Side-chain replacements in a minibinder against an S4 domain protein

A surface that mixes exposed hydrocarbon with charged groups poses a double problem: a binder must cover the nonpolar side chains while leaving each charge in water or beside a suitable partner. The target here, an RNA-binding S4 domain-containing protein from a Chitinophagaceae bacterium, spreads such a surface over helices, strands and loops. The binder has 83 residues in three helices. All structures and binding effects described here are computed predictions rather than measurements.

Target sequence: MEKEKLRLDKYLWAIRLFKTRSQAGDACDNGKVKFNRENTKASRSVQVGDEYEVKTENKRWVIKVTGLLFKRVQYIDAIKFYTDITPPEELDRIQFQAAVFHTGKRMSKQGRPSKKDKRDLDSFMDI

Starting binder: SREHRRALRQQINQAISTIIVYAGMIASGEDSPEMIRELASAIVEVLGQVRRTVREHFRGRRARRIRRTARMLQRQFRAVAAQ

Folding the sequences together gives this model.
């Protein structure tokens, strides 16, 4: 039985790095996705263990493929099919804190994080 | 052990990246309540991975702080998911 080949654009869309398959394909065509530091085609066949650099609107990803995914799934399931290996120096500490505290304001409706919350978050990041 | 410390660091980095991107989507878009729940649930899951690794393989004050912070973040994003 022949093994179905998984196109890179389909995989990137299935793991929800792009909203549509066209956007994933366009990203490949526009040099926003790299394999071995070189631009790669949307049609590339994905293998477990592949590492890709992927530039999305919100962040530059470096991912390692841990499983092949042929259909788009919920976010909680999608994270099972890749590992984020983005170098720690590329993680934006201010952006992380802002994301946590901005979302926290909406949830709490009271807004401000405590000094303890900020200290705990800083400690979490300094691992 | 070295393997456990490496795994923990990778899981923390995953959690940070997931929060930056998914909490940003929650904050900036007019996403459906269903999409917001999905994004928040994924954040809770990656934080759960951090907590499990710390609980199973690490001891001490630093480990307790990591678990406490992950739990606090989980509570926040569970509340987002429940809206």
């Amino acid at each position: 039985m022949e093994k179905e080949k998984l196109r890179l654009d389909k995989y990137l869309w299935a793991i929800r790095l792009f909203k549509t398959r066209s956007q994933a394909g366009d990203a490949c065509d526009n040099g926003k996705v790299k394999f071995n530091r070189e631009n790669t085609k949307a049609s590339r066949s994905v293998q477990v263990g592949d590492e890709y650099e992927v530039k999305t609107e919100n962040k530059r990803w470096v991912i390692k493929v841990t499983g092949l995914l042929f259909k788009r799934v919920q976010y909680i399931d999608a994270i099972k099919f890749y590992t984020d290996i983005t170098p720690p120096e590329e993680l934006d500490r201010i952006q992380f804190q802002a994301a946590v505290f901005h979302t926290g304001k909406r949830m709490s409706k009271q807004g401000r994080p405590s000094k303890k919350d900020k200290r705990d978050l800083d400690s979490f990041m300094d691992i | 052990s070295r393997e456990h410390r490496r795994a923990l660091r990778q899981q923390i980095n995953q959690a940070i990246s997931t929060i930056i991107v998914y909490a940003g989507m929650i904050a900036s878009g007019e996403d459906s309540p269903e999409m917001i729940r999905e994004l928040a649930s994924a954040i809770v899951e990656v934080l759960g991975q951090v907590r499990r690794t710390v609980r199973e393989h690490f001891r001490g004050r630093r480990a307790r702080r990591i678990r406490r912070t992950a739990r606090m973040l989980q509570r926040q994003f569970r509340a987002v998911a429940a809206q």

Each round makes replacements in the best binder so far, called the reference, and is judged against it. Target residues are identified as such; all others belong to the binder.

Round 1. Changing isoleucine 19 to alanine, arginine 62 to leucine and threonine 69 to aspartate is predicted to be strongly deleterious. In the reference, Ile19 touches target Phe96, Arg62 hydrogen-bonds to the target backbone, and Thr69 lies against target Asp120, Leu121 and Phe124. The variant cannot be placed reliably. Repulsion between Asp69 and target Asp120 is plausible, but any of the replacements could contribute.

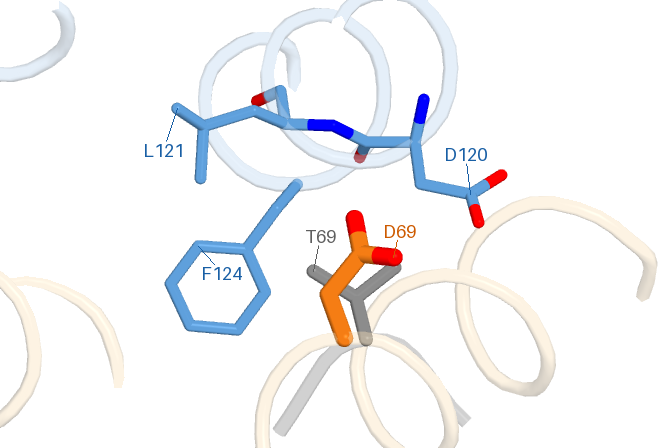
Threonine 69 to aspartate, overlaid on the earlier pose, with the old side chain gray, the new orange, and target Asp120, Leu121 and Phe124 blue. Here and below, any dashes link polar atoms that lie close in one sampled model; the description keeps to bonds found in a majority of the models.

Round 2. With glutamate 38 changed to serine and valine 50 to isoleucine, the design ranks worse. No dependable pose emerges. Serine cannot keep the salt bridge from Glu38 to target Arg16, which seems more consequential than the change at Val50, a residue that only grazes target Phe124.

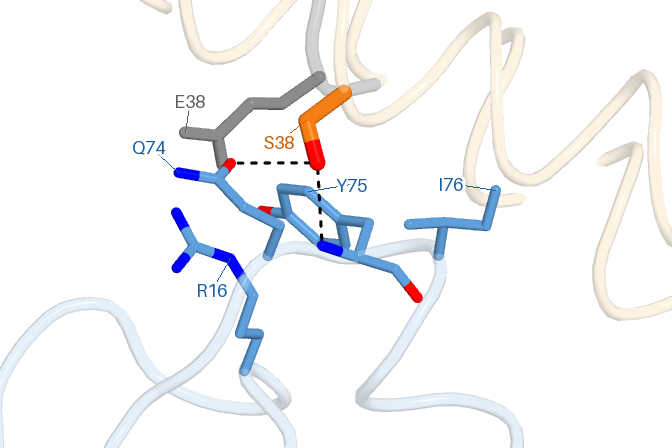
Glutamate 38 to serine, with target Arg16, Gln74, Tyr75 and Ile76.

Round 3. Changing methionine 35 to aspartate, glutamate 45 to tyrosine and glutamine 76 to glutamate is predicted to be beneficial, and all three are kept. On helix 2, Asp35 trades contact with target Tyr75 for a salt bridge to target Arg16, while Tyr45 offers a ring to the nonpolar target Ile76 and Ile79. Position 76 leaves target Met107. The pose also shifts, so credit cannot be assigned.

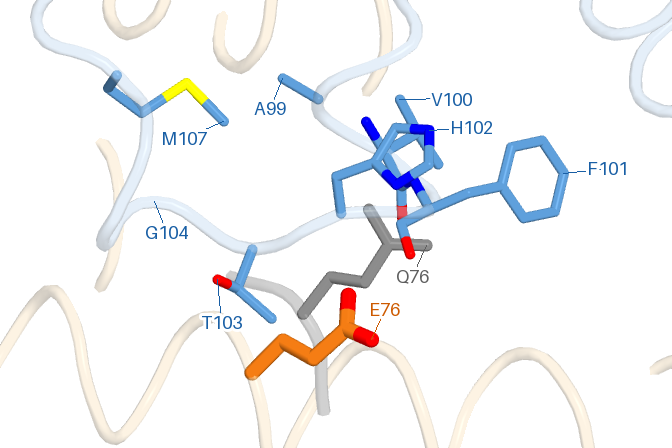
Glutamine 76 to glutamate, with target Ala99 through Gly104 and Met107.

Round 4. Glutamate 38 to tyrosine, made alone, ranks far worse. Glu38 pairs with target Arg16 and rests on target Gln74, whereas the variant has no trustworthy placement. Lost charge, added bulk or both may be responsible.

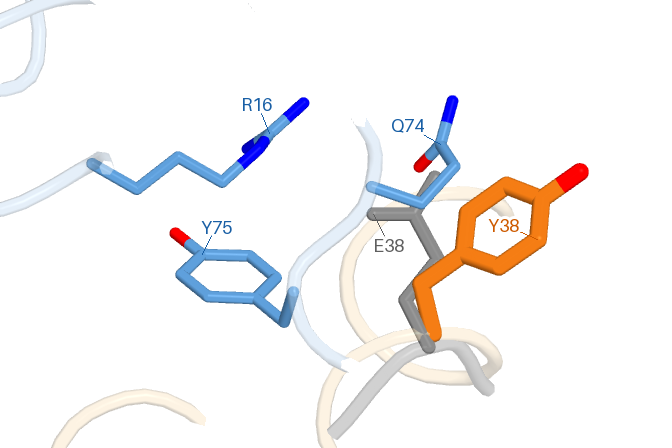
Glutamate 38 to tyrosine, beside target Arg16, Gln74 and Tyr75.

Round 5. Threonine 18 to leucine ranks better and enters the reference. On helix 1, Thr18 only brushes target Asp84, but Leu18 reaches target Trp61 and Ile79. Fuller contact with this hydrophobic patch probably explains the gain in this background.

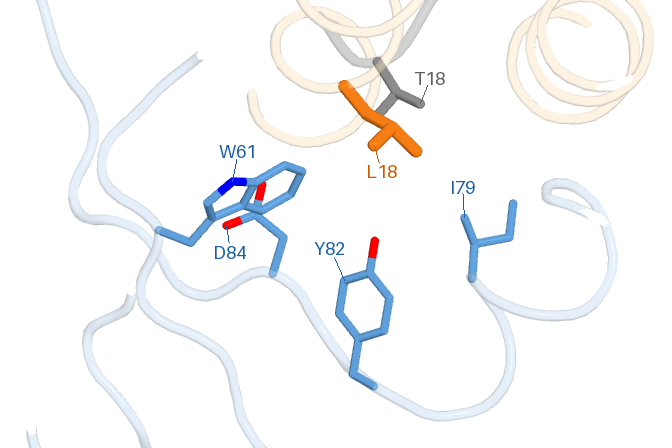
Threonine 18 to leucine, with target Trp61, Ile79, Tyr82 and Asp84.

Round 6. Together, asparagine 13 to threonine and glutamate 38 to aspartate are predicted to be beneficial, and both are carried forward. Asn13 scarcely meets target Ile127, while Thr13 settles against target Leu91. Asp38 gives up the salt bridge but hydrogen-bonds to the backbone of target Tyr75 and Ile76. A short oxygen-bearing side chain suits the exposed amides where a helix begins, although its contribution is not isolated here.

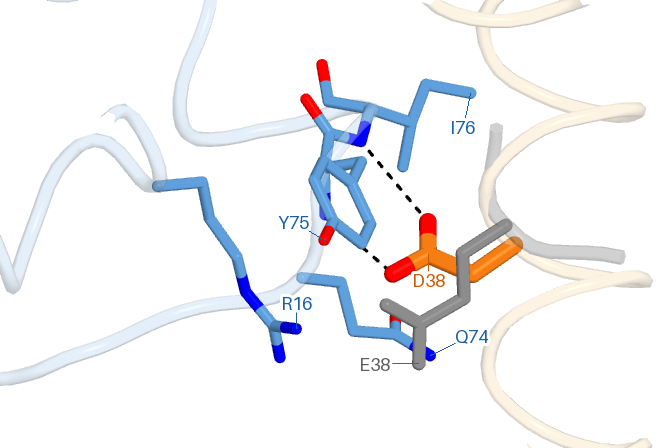
Glutamate 38 to aspartate, with target Arg16, Gln74, Tyr75 and Ile76.

Round 7. Changing glutamine 10 to phenylalanine, glutamate 30 to histidine and valine 46 to tyrosine gives a design that ranks far worse. Positions 10 and 30 keep their target neighbors, Pro88 and Lys19. Tyr46 presses on target Ile79 as Tyr22 loses it, which hints at crowding, but the contacts do not explain so large a drop.

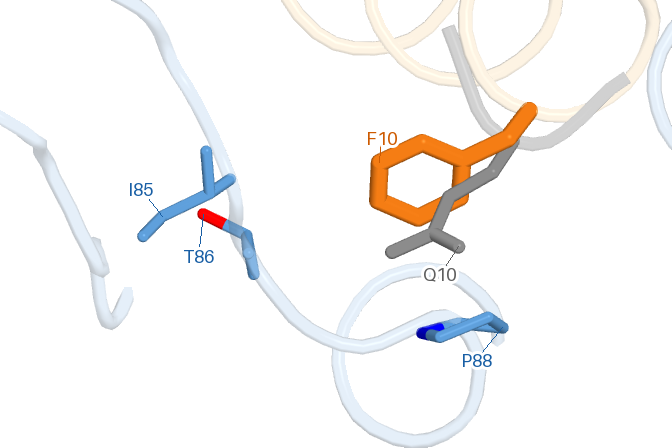
Glutamine 10 to phenylalanine, near target Ile85, Thr86 and Pro88.

Round 8. Aspartate 38 to arginine is predicted to be strongly deleterious. The resulting pose is uncertain. Arginine presumably cannot accept the backbone hydrogen bonds from target Tyr75 and Ile76, and it brings bulk and positive charge toward target Arg16.

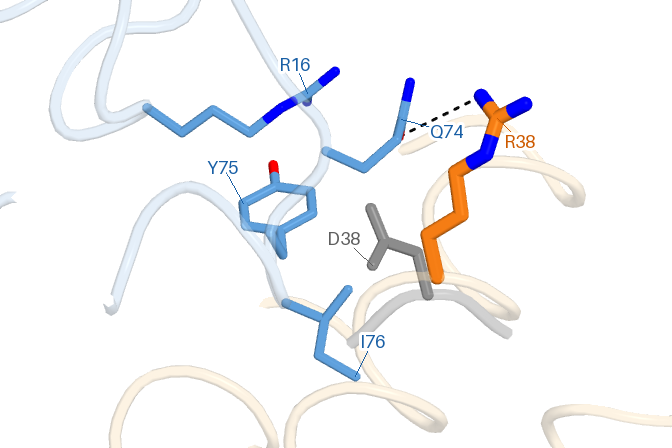
Aspartate 38 to arginine, with target Arg16, Gln74, Tyr75 and Ile76.

Round 9. The pairing of arginine 62 to alanine with threonine 69 to valine is predicted to be neutral, so the reference stands. In a shifted pose, position 69 leaves target Asp120, and Ala62 and Phe58 meet target Phe124 as Ile16 loses it. Gains and losses may cancel.

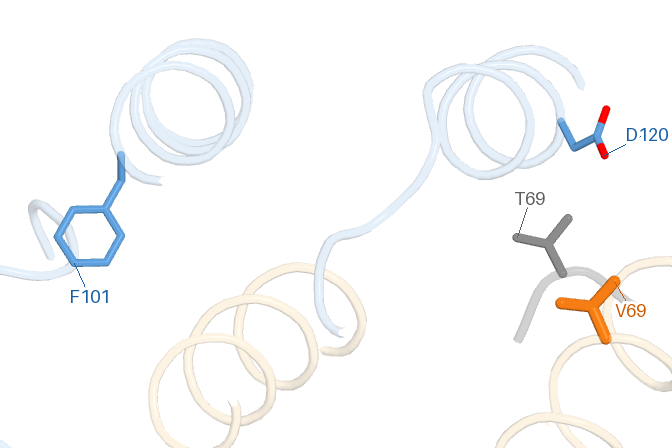
Threonine 69 to valine, with target Phe101 and Asp120.

Round 10. With glutamate 76 changed to aspartate and phenylalanine 77 to leucine, the design ranks about the same and is not kept. Position 76 loses its faint contacts, and Leu77 reaches target Thr103 less well than Phe77. This end of helix 3 appears to tolerate shorter side chains.

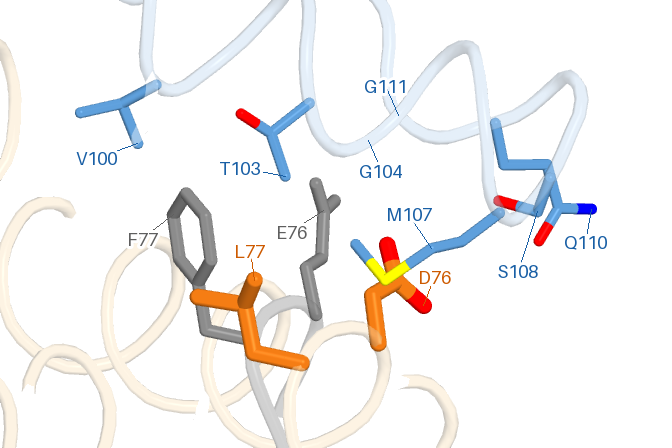
Glutamate 76 to aspartate and phenylalanine 77 to leucine, near target Val100, Thr103, Gly104 and Gln110.

Round 11. Combining leucine 18 to alanine, tyrosine 45 to histidine and arginine 65 to tyrosine is predicted to be strongly deleterious. In the reference, Leu18 and Tyr45 share target Ile79, and Arg65 touches target Ser123. Uncovering the patch around target Ile79 is a possible cause, but there is no reliable pose to confirm it.

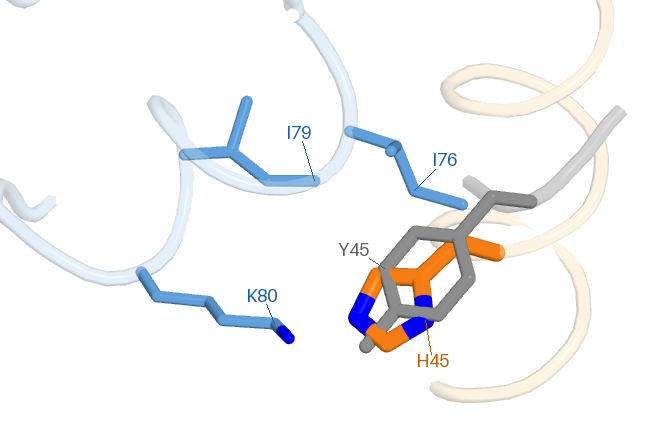
Tyrosine 45 to histidine, beside target Ile76, Ile79 and Lys80.

Round 12. A variant with methionine 25 to alanine, threonine 69 to valine and methionine 72 to leucine ranks worse. Ala25 lacks the contact that Met25 makes with target Tyr75, while Val69 and Leu72 merely skim target Leu121 and Asp117. Lost cover on the aromatic ring may contribute.

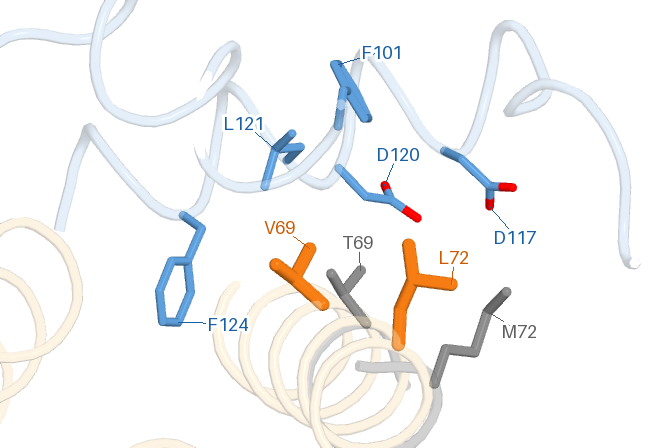
Threonine 69 to valine and methionine 72 to leucine, near target Asp117, Asp120, Leu121 and Phe124.

Round 13. Changing isoleucine 20 to leucine, serine 41 to leucine and glutamate 76 to lysine is predicted to be neutral, leaving the reference unchanged. Leu20 keeps target Gln95 but loses target Phe96, and position 41 stays peripheral. A new salt bridge from Lys76 to target Asp117 may offset the loss.

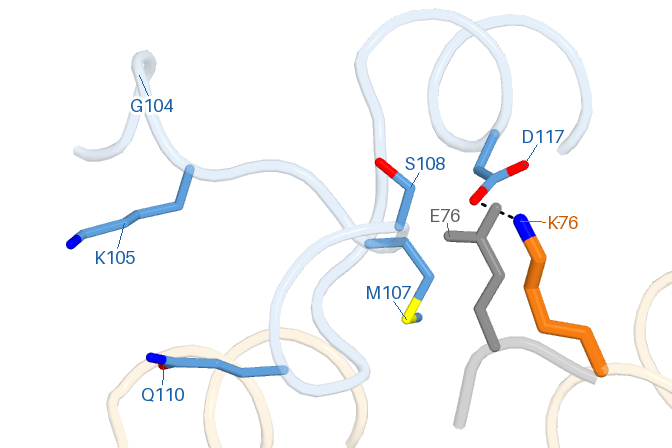
Glutamate 76 to lysine, near target Gly104, Gln110 and Asp117.

Round 14. Alanine 42 to glycine, together with glutamate 76 to serine, ranks worse. Ser76 gains a hydrogen bond to target Gln110, but Gly42 lacks the methyl group that sits against target Tyr75 and Ile76. Glycine also tends to destabilize helices, making it the likelier cause.

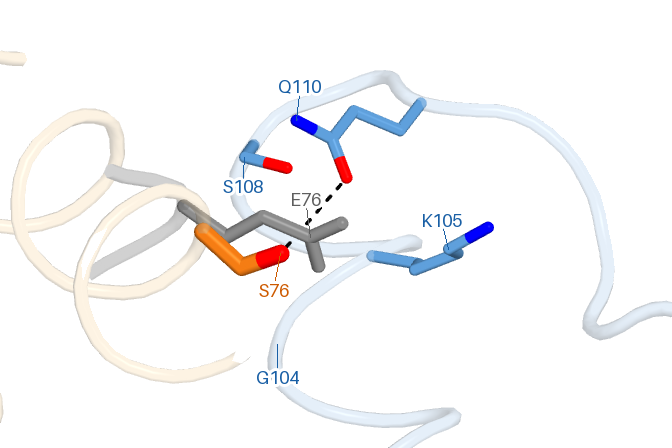
Glutamate 76 to serine, with target Gly104, Lys105, Ser108 and Gln110.

Round 15. The set of isoleucine 19 to alanine, aspartate 35 to alanine and glutamate 76 to arginine is predicted to be deleterious. Ala19 finds target Phe101, and Arg76 hydrogen-bonds to the backbone of target His102. Ala35 forfeits the salt bridge to target Arg16 and contact with target Tyr75, which may outweigh these gains.

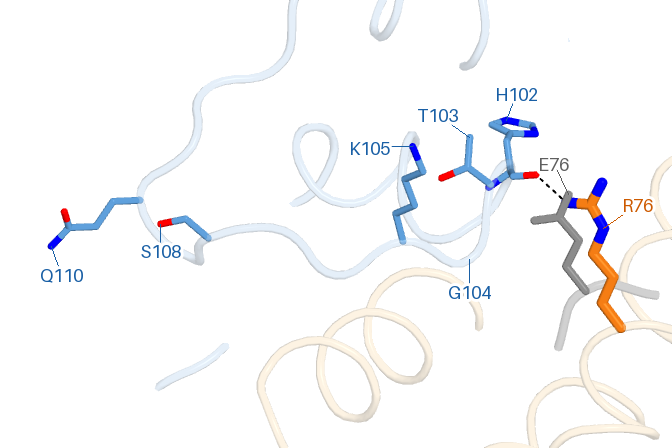
Glutamate 76 to arginine, near target His102, Gly104 and Gln110.

Round 16. With isoleucine 26 changed to lysine, aspartate 38 to serine and threonine 69 to valine, the design ranks better and becomes the reference. Position 26 releases target Thr103, Ser38 hydrogen-bonds to target Gln74 and the backbone of target Tyr75, and Val69 adds contact with target Phe124. Unlike in round 2, Asp35 is present to pair with target Arg16, perhaps making charge at 38 dispensable. Val69 has also appeared in neutral and deleterious sets, so no single replacement earns the credit.

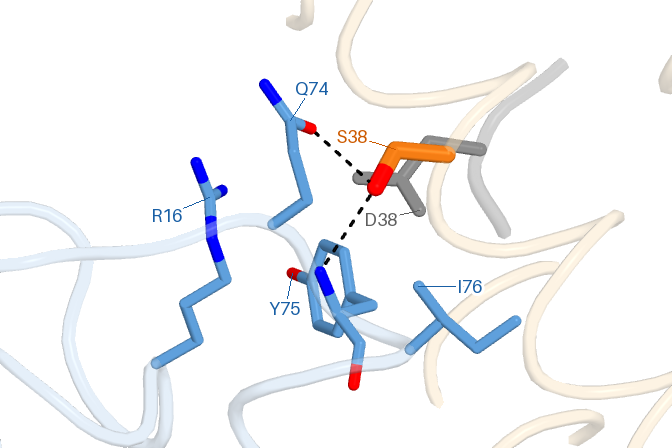
Aspartate 38 to serine, with target Arg16, Gln74, Tyr75 and Ile76.

Round 17. Arginine 9 to lysine with leucine 18 to asparagine is predicted to be neutral and is not retained. Lys9 loses the hydrogen bond to target Ile127 but touches it and target Pro88. Asn18 makes only glancing contact around target Ile79, suggesting that leucine matters less here than round 5 would imply.

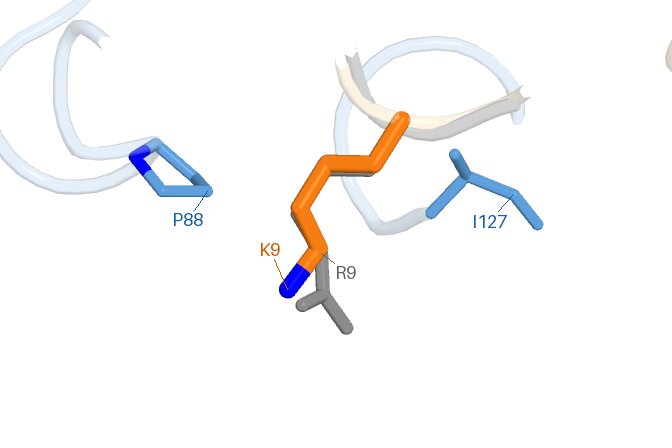
Arginine 9 to lysine, beside target Pro88 and Ile127.

Round 18. Arginine 9 to glutamine ranks about the same, and the reference stands. Gln9 still lies against target Ile127 without bonding to its backbone, while Glu30 gains a salt bridge to target Lys19. The hydrogen bond thus appears dispensable.

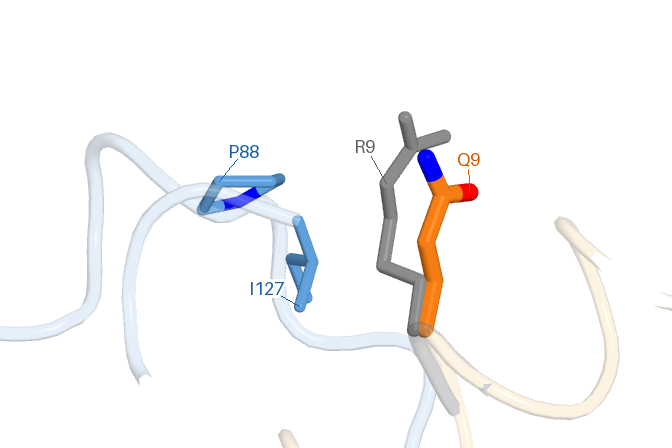
Arginine 9 to glutamine, beside target Pro88 and Ile127.

The best design is that of round 16, which ranks far better than the start and has a confidently predicted interface. It carries Thr13, Leu18, Lys26, Asp35, Ser38, Tyr45, Val69 and Glu76.

Final binder: SREHRRALRQQITQAISLIIVYAGMKASGEDSPEDIRSLASAIVYVLGQVRRTVREHFRGRRARRIRRVARMLQREFRAVAAQ

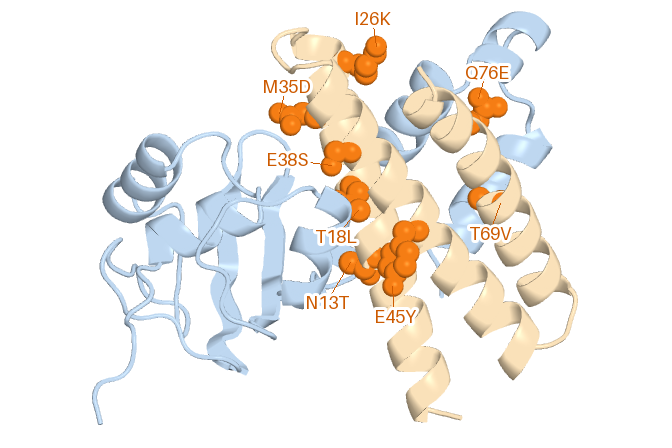
The final complex, with the target pale blue, the binder pale orange, and side chains that differ from the start as orange spheres.

The predictions favor broad nonpolar coverage edged by short polar side chains. On helix 1, Ile12, Ile16, Ile19 and Ile20 cover target Leu91, Phe96, Phe124 and Ile127, while Ser17 hydrogen-bonds to target Lys59 and Asp84. Helix 3 adds Ile66 and Val69 against target Phe124. Several of these roles rest on the modelled structure alone. Around target Tyr75, Ile76 and Ile79, the favored design supplies hydrophobic surface from Leu18, Met25, Ala42 and Tyr45. Beside this patch, the predictions favor aspartate at 35 for target Arg16 and a short hydrogen-bonding residue at 38, either aspartate or, with Asp35 present, serine. Positions 9 and 76 appear more permissive.

The clearest replacements to avoid are tyrosine and arginine at 38. Evidence from combined replacements also counts against aspartate at 69, glycine at 42, alanine at 19, 25 or 35, and the sets tried in rounds 7 and 11.